# Tuning a minibinder against a Phascolarctobacterium helix-turn-helix protein

The surface that this binder covered came in two patches. One lay near the start of the target's chain, where two helices and the loop between them mixed charged and nonpolar groups. The other ran along a helix near the far end, with aromatic and aliphatic side chains set among polar ones. The target was a helix-turn-helix domain-containing protein from Phascolarctobacterium, possibly a single domain of it, and the binder was a 71-residue miniprotein with two helices. All the structures and binding effects described here were computed, and none was measured.

Target sequence: MEIKDIIKQKRIEHGYTMKELAQMVGVSEATVSRWESGNLATMKHTKIMLLSNALGISPAALFDSAPEPPVQALKLTAQEKSMIKKYRQLNADGKLVIDNQIDFMLYKQEQSAEKEEQSLR

Starting binder: MSKLTREFLRFFRRNIKRQIRRLERARKDGDKDLFRASRKKLKRMVRVFSRLLREARERDRRNGEPPDDID

Structure prediction before any mutation:
Amino acid sequence: MEIKDIIKQKRIEHGYTMKELAQMVGVSEATVSRWESGNLATMKHTKIMLLSNALGISPAALFDSAPEPPVQALKLTAQEKSMIKKYRQLNADGKLVIDNQIDFMLYKQEQSAEKEEQSLR
Amino acid sequence: MSKLTREFLRFFRRNIKRQIRRLERARKDGDKDLFRASRKKLKRMVRVFSRLLREARERDRRNGEPPDDID
């Protein structure tokens, strides 16, 4: 996958317009448009770091086509690996339901922790 | 319908409203790629939500419970 495609894909996944991403990185919207067209000649290292942070990826993912295992990927339990395998088998509708259910359960856990904290006076 | 199921469906509907706002931002900014992706995702979310709500109401009917609204 080319760098331009990674940038566009991750931007769309986060729901950022090109204007919003440009503001986060401190560049013009035209600069983001050039990057998504494959014109990367003016991308400085400082912008690589800001862009990677905004897109939630490592800087190596932008410039390294060879897979490099992140430290966190090497710490997956057998249960986590099994869950990922099952998730990959779901169709798009199933993935959508699971994504929302996970977010909902996390929201519920946060609410329970807040209530318990309030009662510890 | 169980309280947990009702709360989940309300949460899902809230996420649909967030997706509508994302679609509007894409339109306002003239971002055609984000607009198309957001519209496709919104259509899927609405379809899935409608199915989940229908299935939950059908389960209540089979169990003899009154119809429920997830306001």

Let's follow the variants in order. Each was made from the current lead, the best design up to that point, and compared with it. Substitutions always refer to the binder.

## 1. F11I

Our first variant, F11I, was predicted to bind worse than the starting design. In the binder's first helix, F11 had rested against the target's D103, F104 and Y107. Isoleucine kept the hydrophobic character, but it is smaller and branched, and it probably could not replace a flat ring beside two aromatic neighbors. The variant had no reliable modelled pose, so that remained an inference. F11 stayed.

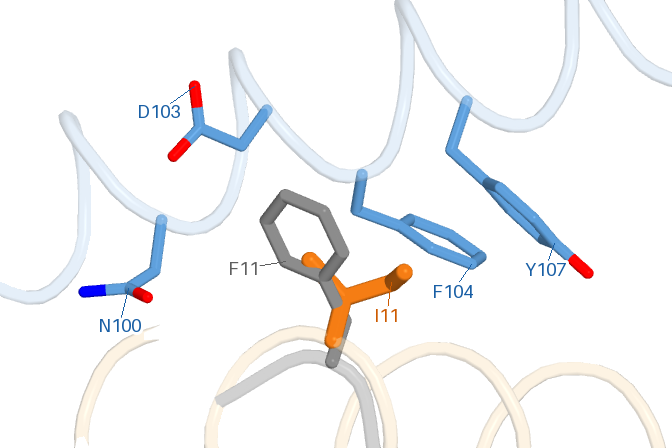
F11I is shown near the target's D103, F104 and Y107, with the old side chain gray, the new one orange and target residues blue. Only one of the repeated predictions is pictured each time, with dashes for its possible hydrogen bonds; the description keeps to bonds found in a majority of the models.

## 2. F8E + L34E

The pair F8E + L34E was predicted to destabilize the complex. Binder F8, in the first helix, had packed against the target's N100, Q101 and F104, while L34, in the second, had covered the target's I12, G15 and T17. Putting a charge into each patch plausibly spoiled the packing. However, the complex could not be modelled with confidence, and the two effects could not be separated. Neither was kept.

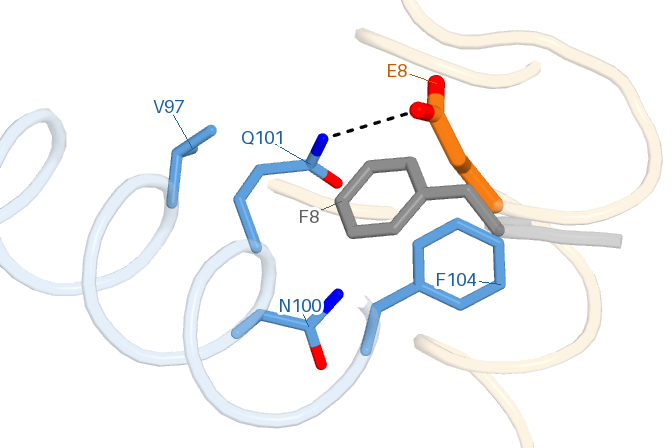
F8E is shown with the target's V97, N100, Q101 and F104.

## 3. F8V

F8V alone was inferior by the score. Valine brought no charge, which suggested that being nonpolar was not enough here and that the ring's reach toward the target's N100, Q101 and F104 mattered. Again no dependable pose emerged, and the starting design remained the current lead.

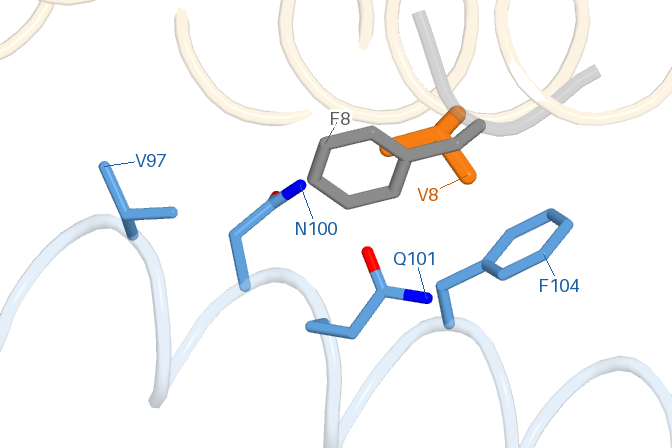
F8V is shown alongside target residues V97, N100, Q101 and F104.

## 4. E7A + L34F

With E7A + L34F, expected affinity was about the same. In the first helix, A7 still touched the target's F104 but lost the salt bridge that E7 had made to target K108. F34 gave up the target's I12, kept G15 and T17, and added Y16.

The binder's arginines also rearranged. R22 gained a hydrogen bond to the target's G15 backbone and a salt bridge to its E20, while R25 lost E20 and lay near the target's like-charged K19. Gains and losses may have cancelled, and the pair was set aside.

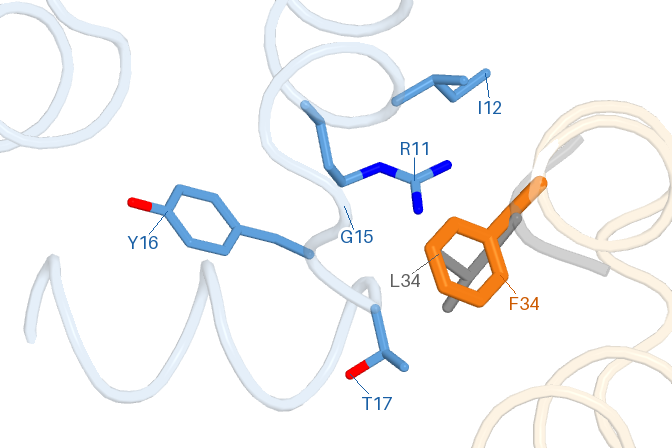
L34F is shown among the target's I12, G15, Y16 and T17.

## 5. D33E

D33E left predicted binding essentially unchanged. Early in the second helix, binder D33 had packed against the target's K8 and formed a salt bridge with it. Glutamate preserved both interactions, and its longer side chain also reached target I12. Either acid apparently suited the lysine, and D33 was retained.

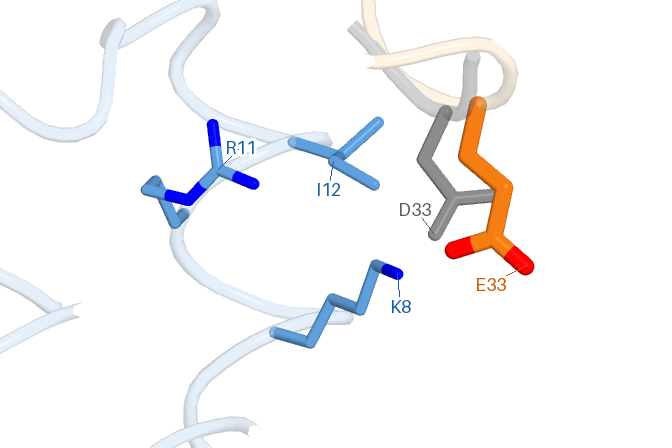
D33E is shown beside target residues K8, R11 and I12.

## 6. L4N

L4N was expected to enhance affinity. Near the start of the first helix, L4 had leaned on the target's F104. Asparagine exchanged that contact for a hydrogen bond to target K108. Because binder E7, F8 and F11 also packed on F104, the leucine may have been dispensable, leaving this edge position better used by a polar group. This variant became the current lead.

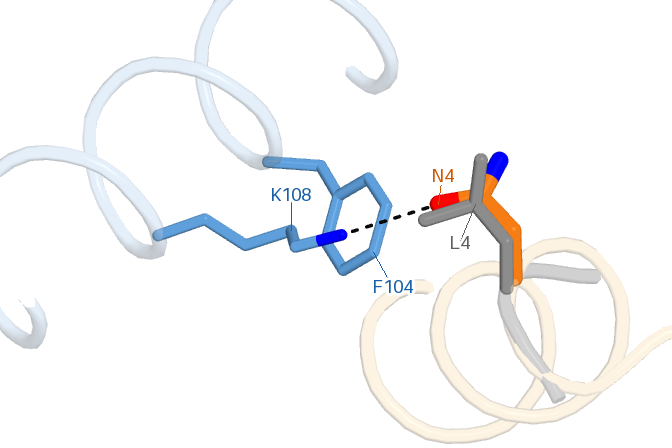
L4N is shown with the target's F104 and K108.

## 7. A26T + R47H

A26T + R47H scored about level with the current lead. A26, in the first helix, had only grazed the target's T17, and threonine made no lasting contact. In the second helix, R47 had formed a salt bridge with target D93, which the shorter, mostly neutral histidine scarcely reached.

Elsewhere, binder D29 lost its contacts with target T17, and binder D31 lost its hydrogen bond to the target's M18 backbone. Binder R22 picked up the target's G15 backbone and E20, perhaps compensating. Neither substitution went forward.

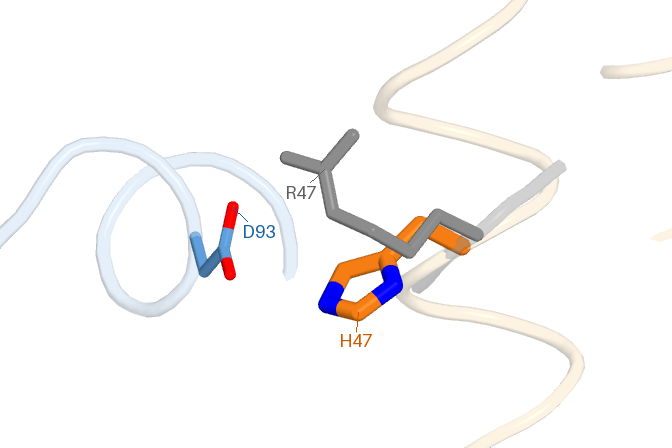
R47H is shown next to the target's D93.

## 8. F8L

F8L was predicted to bind worse than the current lead. Leucine still packed against the target's Q101 and F104, but it lost the contact that phenylalanine had made with N100. Even a fairly large aliphatic side chain seemed to cover too little of this helix, so the binder kept F8.

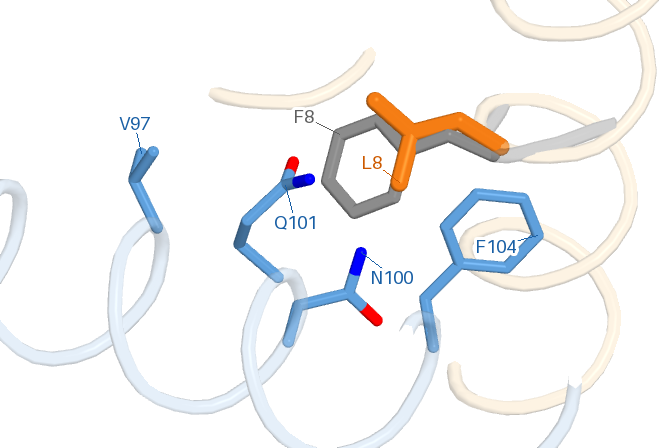
F8L is shown against target residues V97, N100, Q101 and F104.

## 9. F8V

F8V, now on the design carrying N4, was expected to reduce affinity. This time there was a pose to inspect, and valine touched only the target's F104, having lost both N100 and Q101. Notice the progression: as the side chain shrank from phenylalanine to leucine to valine, it covered less of the target. That supported a need for the broad ring, and the current lead was unchanged.

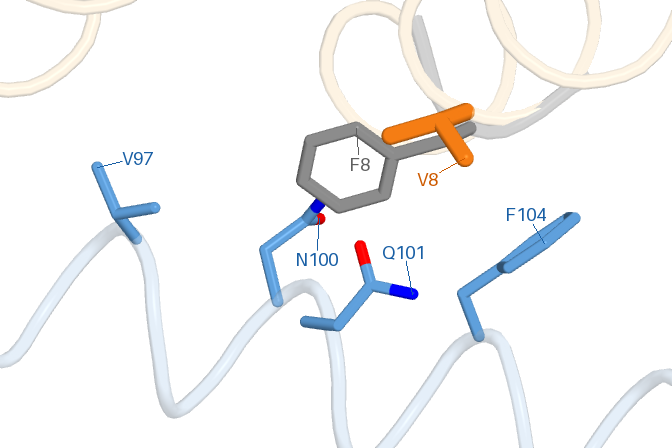
F8V is shown with the target's V97, N100, Q101 and F104.

## 10. R22I

R22I was predicted to stabilize the complex. In the current lead, this first-helix arginine had no persistent contact with the target. Isoleucine settled against the target's G15, where the lack of a side chain leaves the backbone accessible to a compact nonpolar group.

Around it, binder R25 gained a hydrogen bond to that glycine's backbone, and binder D31 packed on target T17. Binder D29 came near the target's like-charged E20, but the closer fit along the loop probably outweighed this. I22 was carried forward.

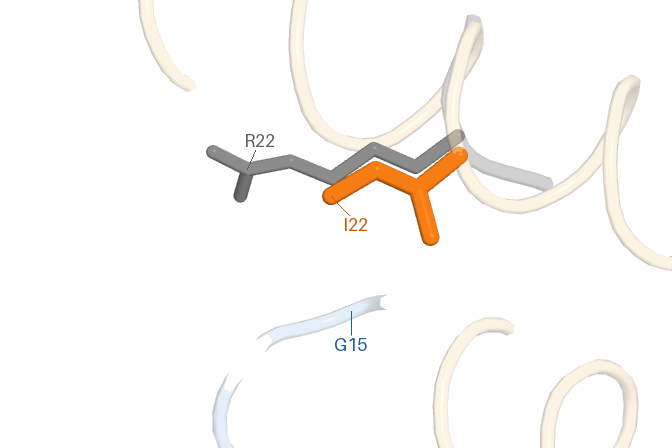
R22I is shown beside the target's G15.

## 11. L34S

L34S was far inferior by the score. In the current lead, L34 lay across the target's I12, G15, Y16 and T17, whereas the small, polar serine held no stable contact. The binder shifted, its I22 lost target G15, and its R25 lost both the G15 backbone and the salt bridge to target E20. The leucine appeared to anchor this whole region, and it stayed.

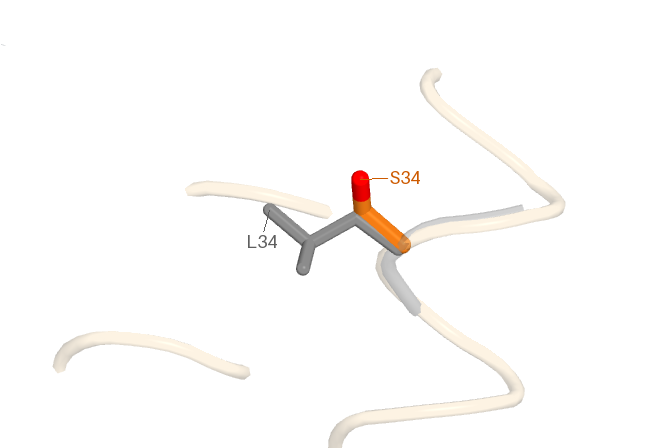
L34S is shown with the old binder laid onto the new pose and no target residue close enough to draw.

## 12. R25E

R25E was expected to reduce affinity sharply. From the first helix, R25 had hydrogen-bonded to the target's G15 backbone and had both packed and formed a salt bridge with its E20. Glutamate could not donate that hydrogen bond and would tend to repel E20, and it merely brushed target T17.

Binder D29 also lost its hold on the target's T17 and K19. A new contact between binder D33 and target I12 evidently did not make up for this, and R25 was kept.

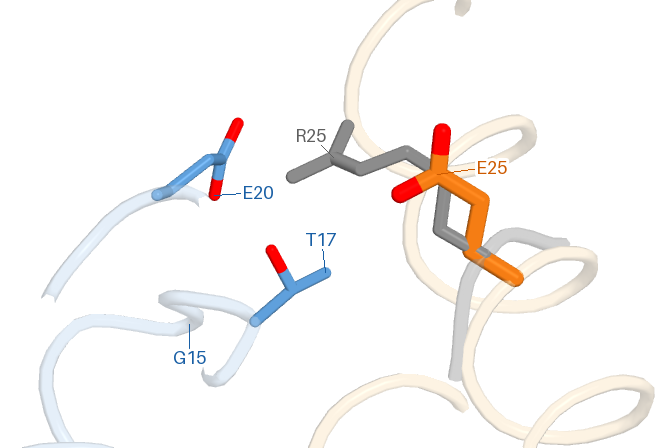
R25E is shown with target residues G15, T17 and E20.

## 13. I20A + A37V

I20A + A37V was superior by the score. Binder position 20, in the first helix, made no sustained target contact with either side chain. In the second helix, A37 had only just reached the target's I12, and valine's two extra methyl groups let it pack there. That hydrophobic contact was a plausible explanation, although neither substitution was tested alone. Both entered the current lead.

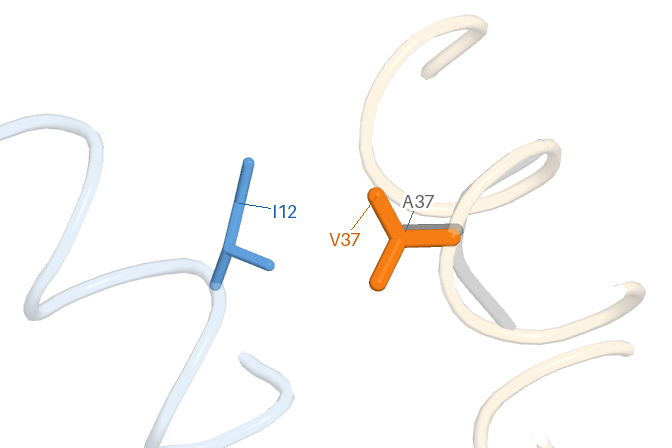
A37V is shown next to the target's I12.

## 14. L34D

L34D was predicted to destabilize the complex severely. Aspartate abandoned the leucine's packing on the target's I12, G15, Y16 and T17, and in a shifted pose it formed a salt bridge with target K44 instead. As with serine, binder I22 lost target G15, and binder R25 lost G15 and E20. The new ion pair seemed a poor substitute for a bulky hydrophobic anchor, so L34 remained.

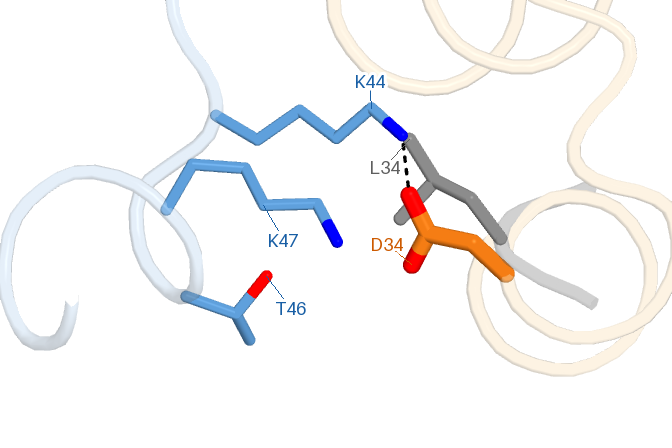
L34D is shown with the target's K44, T46 and K47, the old binder laid onto the new pose.

## 15. E7D

E7D made no appreciable difference to predicted binding. The shorter acid still packed on the target's F104 but no longer formed a salt bridge with its K108. Together with the earlier variant containing E7A, this suggested that the bridge contributed little. The current lead kept E7.

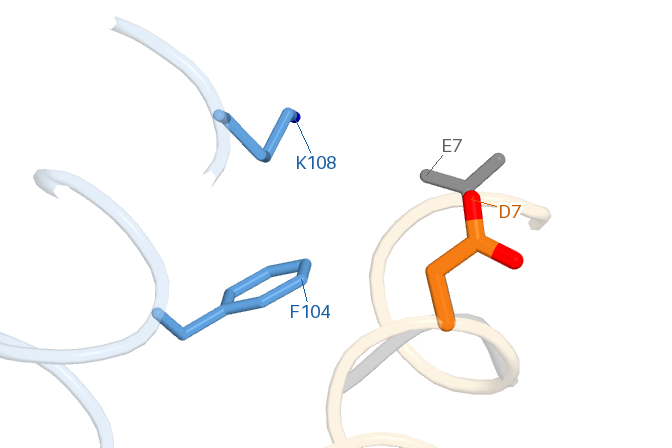
E7D is shown near target residues F104 and K108.

## 16. K28R + R57Q + E65L

K28R + R57Q + E65L was predicted to bind better, and all three substitutions were adopted. In the first helix, K28 had made no consistent target contact, whereas arginine formed a salt bridge with the target's E20, joining binder R25. Binder positions 57, in the second helix, and 65, in the tail, had no steady contact before or after. The new bridge offered a likely reason, but its effect was not isolated from the other two substitutions.

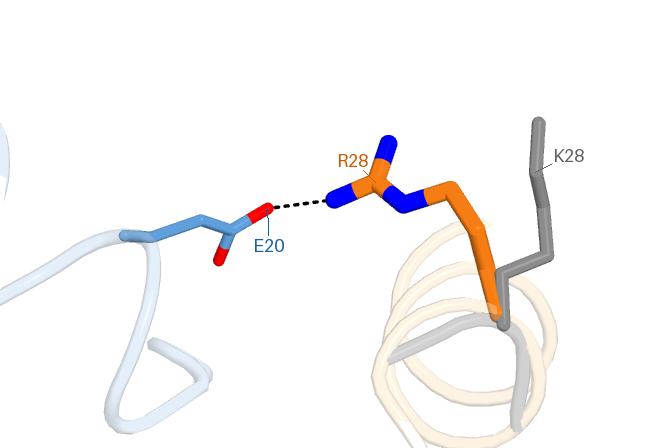
K28R is shown beside the target's E20.

## What this target wants from a binder

That variant was the best design overall. It carried L4N + I20A + R22I + K28R + A37V + R57Q + E65L, had a confidently modelled interface, and was predicted to bind far better than the starting design.

Final binder: MSKNTREFLRFFRRNIKRQARILERARRDGDKDLFRVSRKKLKRMVRVFSRLLREAQERDRRNGLPPDDID

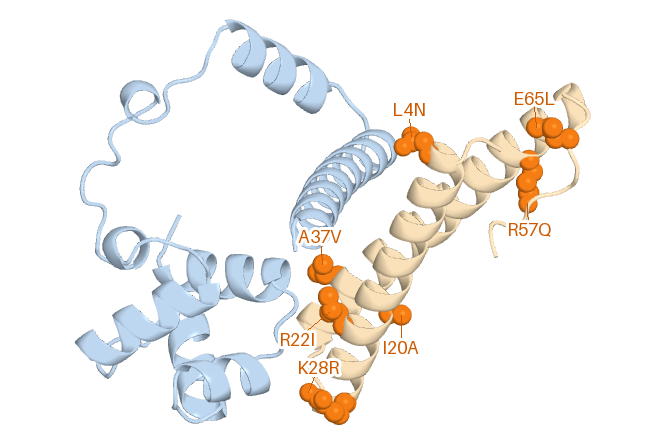
The whole final complex is shown with the target pale blue, the binder pale orange and the side chains that differ from the start as orange spheres.

On the target's late helix, the predictions favored phenylalanines at binder positions 8 and 11, around target F104, and an asparagine at position 4 to hydrogen-bond with target K108. Binder F12, N15, R44, M45 and V48 also met this helix but were never varied.

On the early patch, they favored a bulky hydrophobic residue at binder position 34, isoleucine at 22 against target G15, and arginine at 25 facing the target's G15 backbone and E20. Valine at 37 and arginine at 28 belonged to favored combinations, so their individual value was less certain. Position 33 accepted either acid, and the salt bridge from position 7 appeared optional.

The substitutions to avoid were smaller aliphatic residues at binder positions 8 and 11, an acid at 25, and a small polar or acidic residue at 34. Those at 25 and 34 brought the largest predicted losses, and each also disrupted neighboring contacts along the target's loop.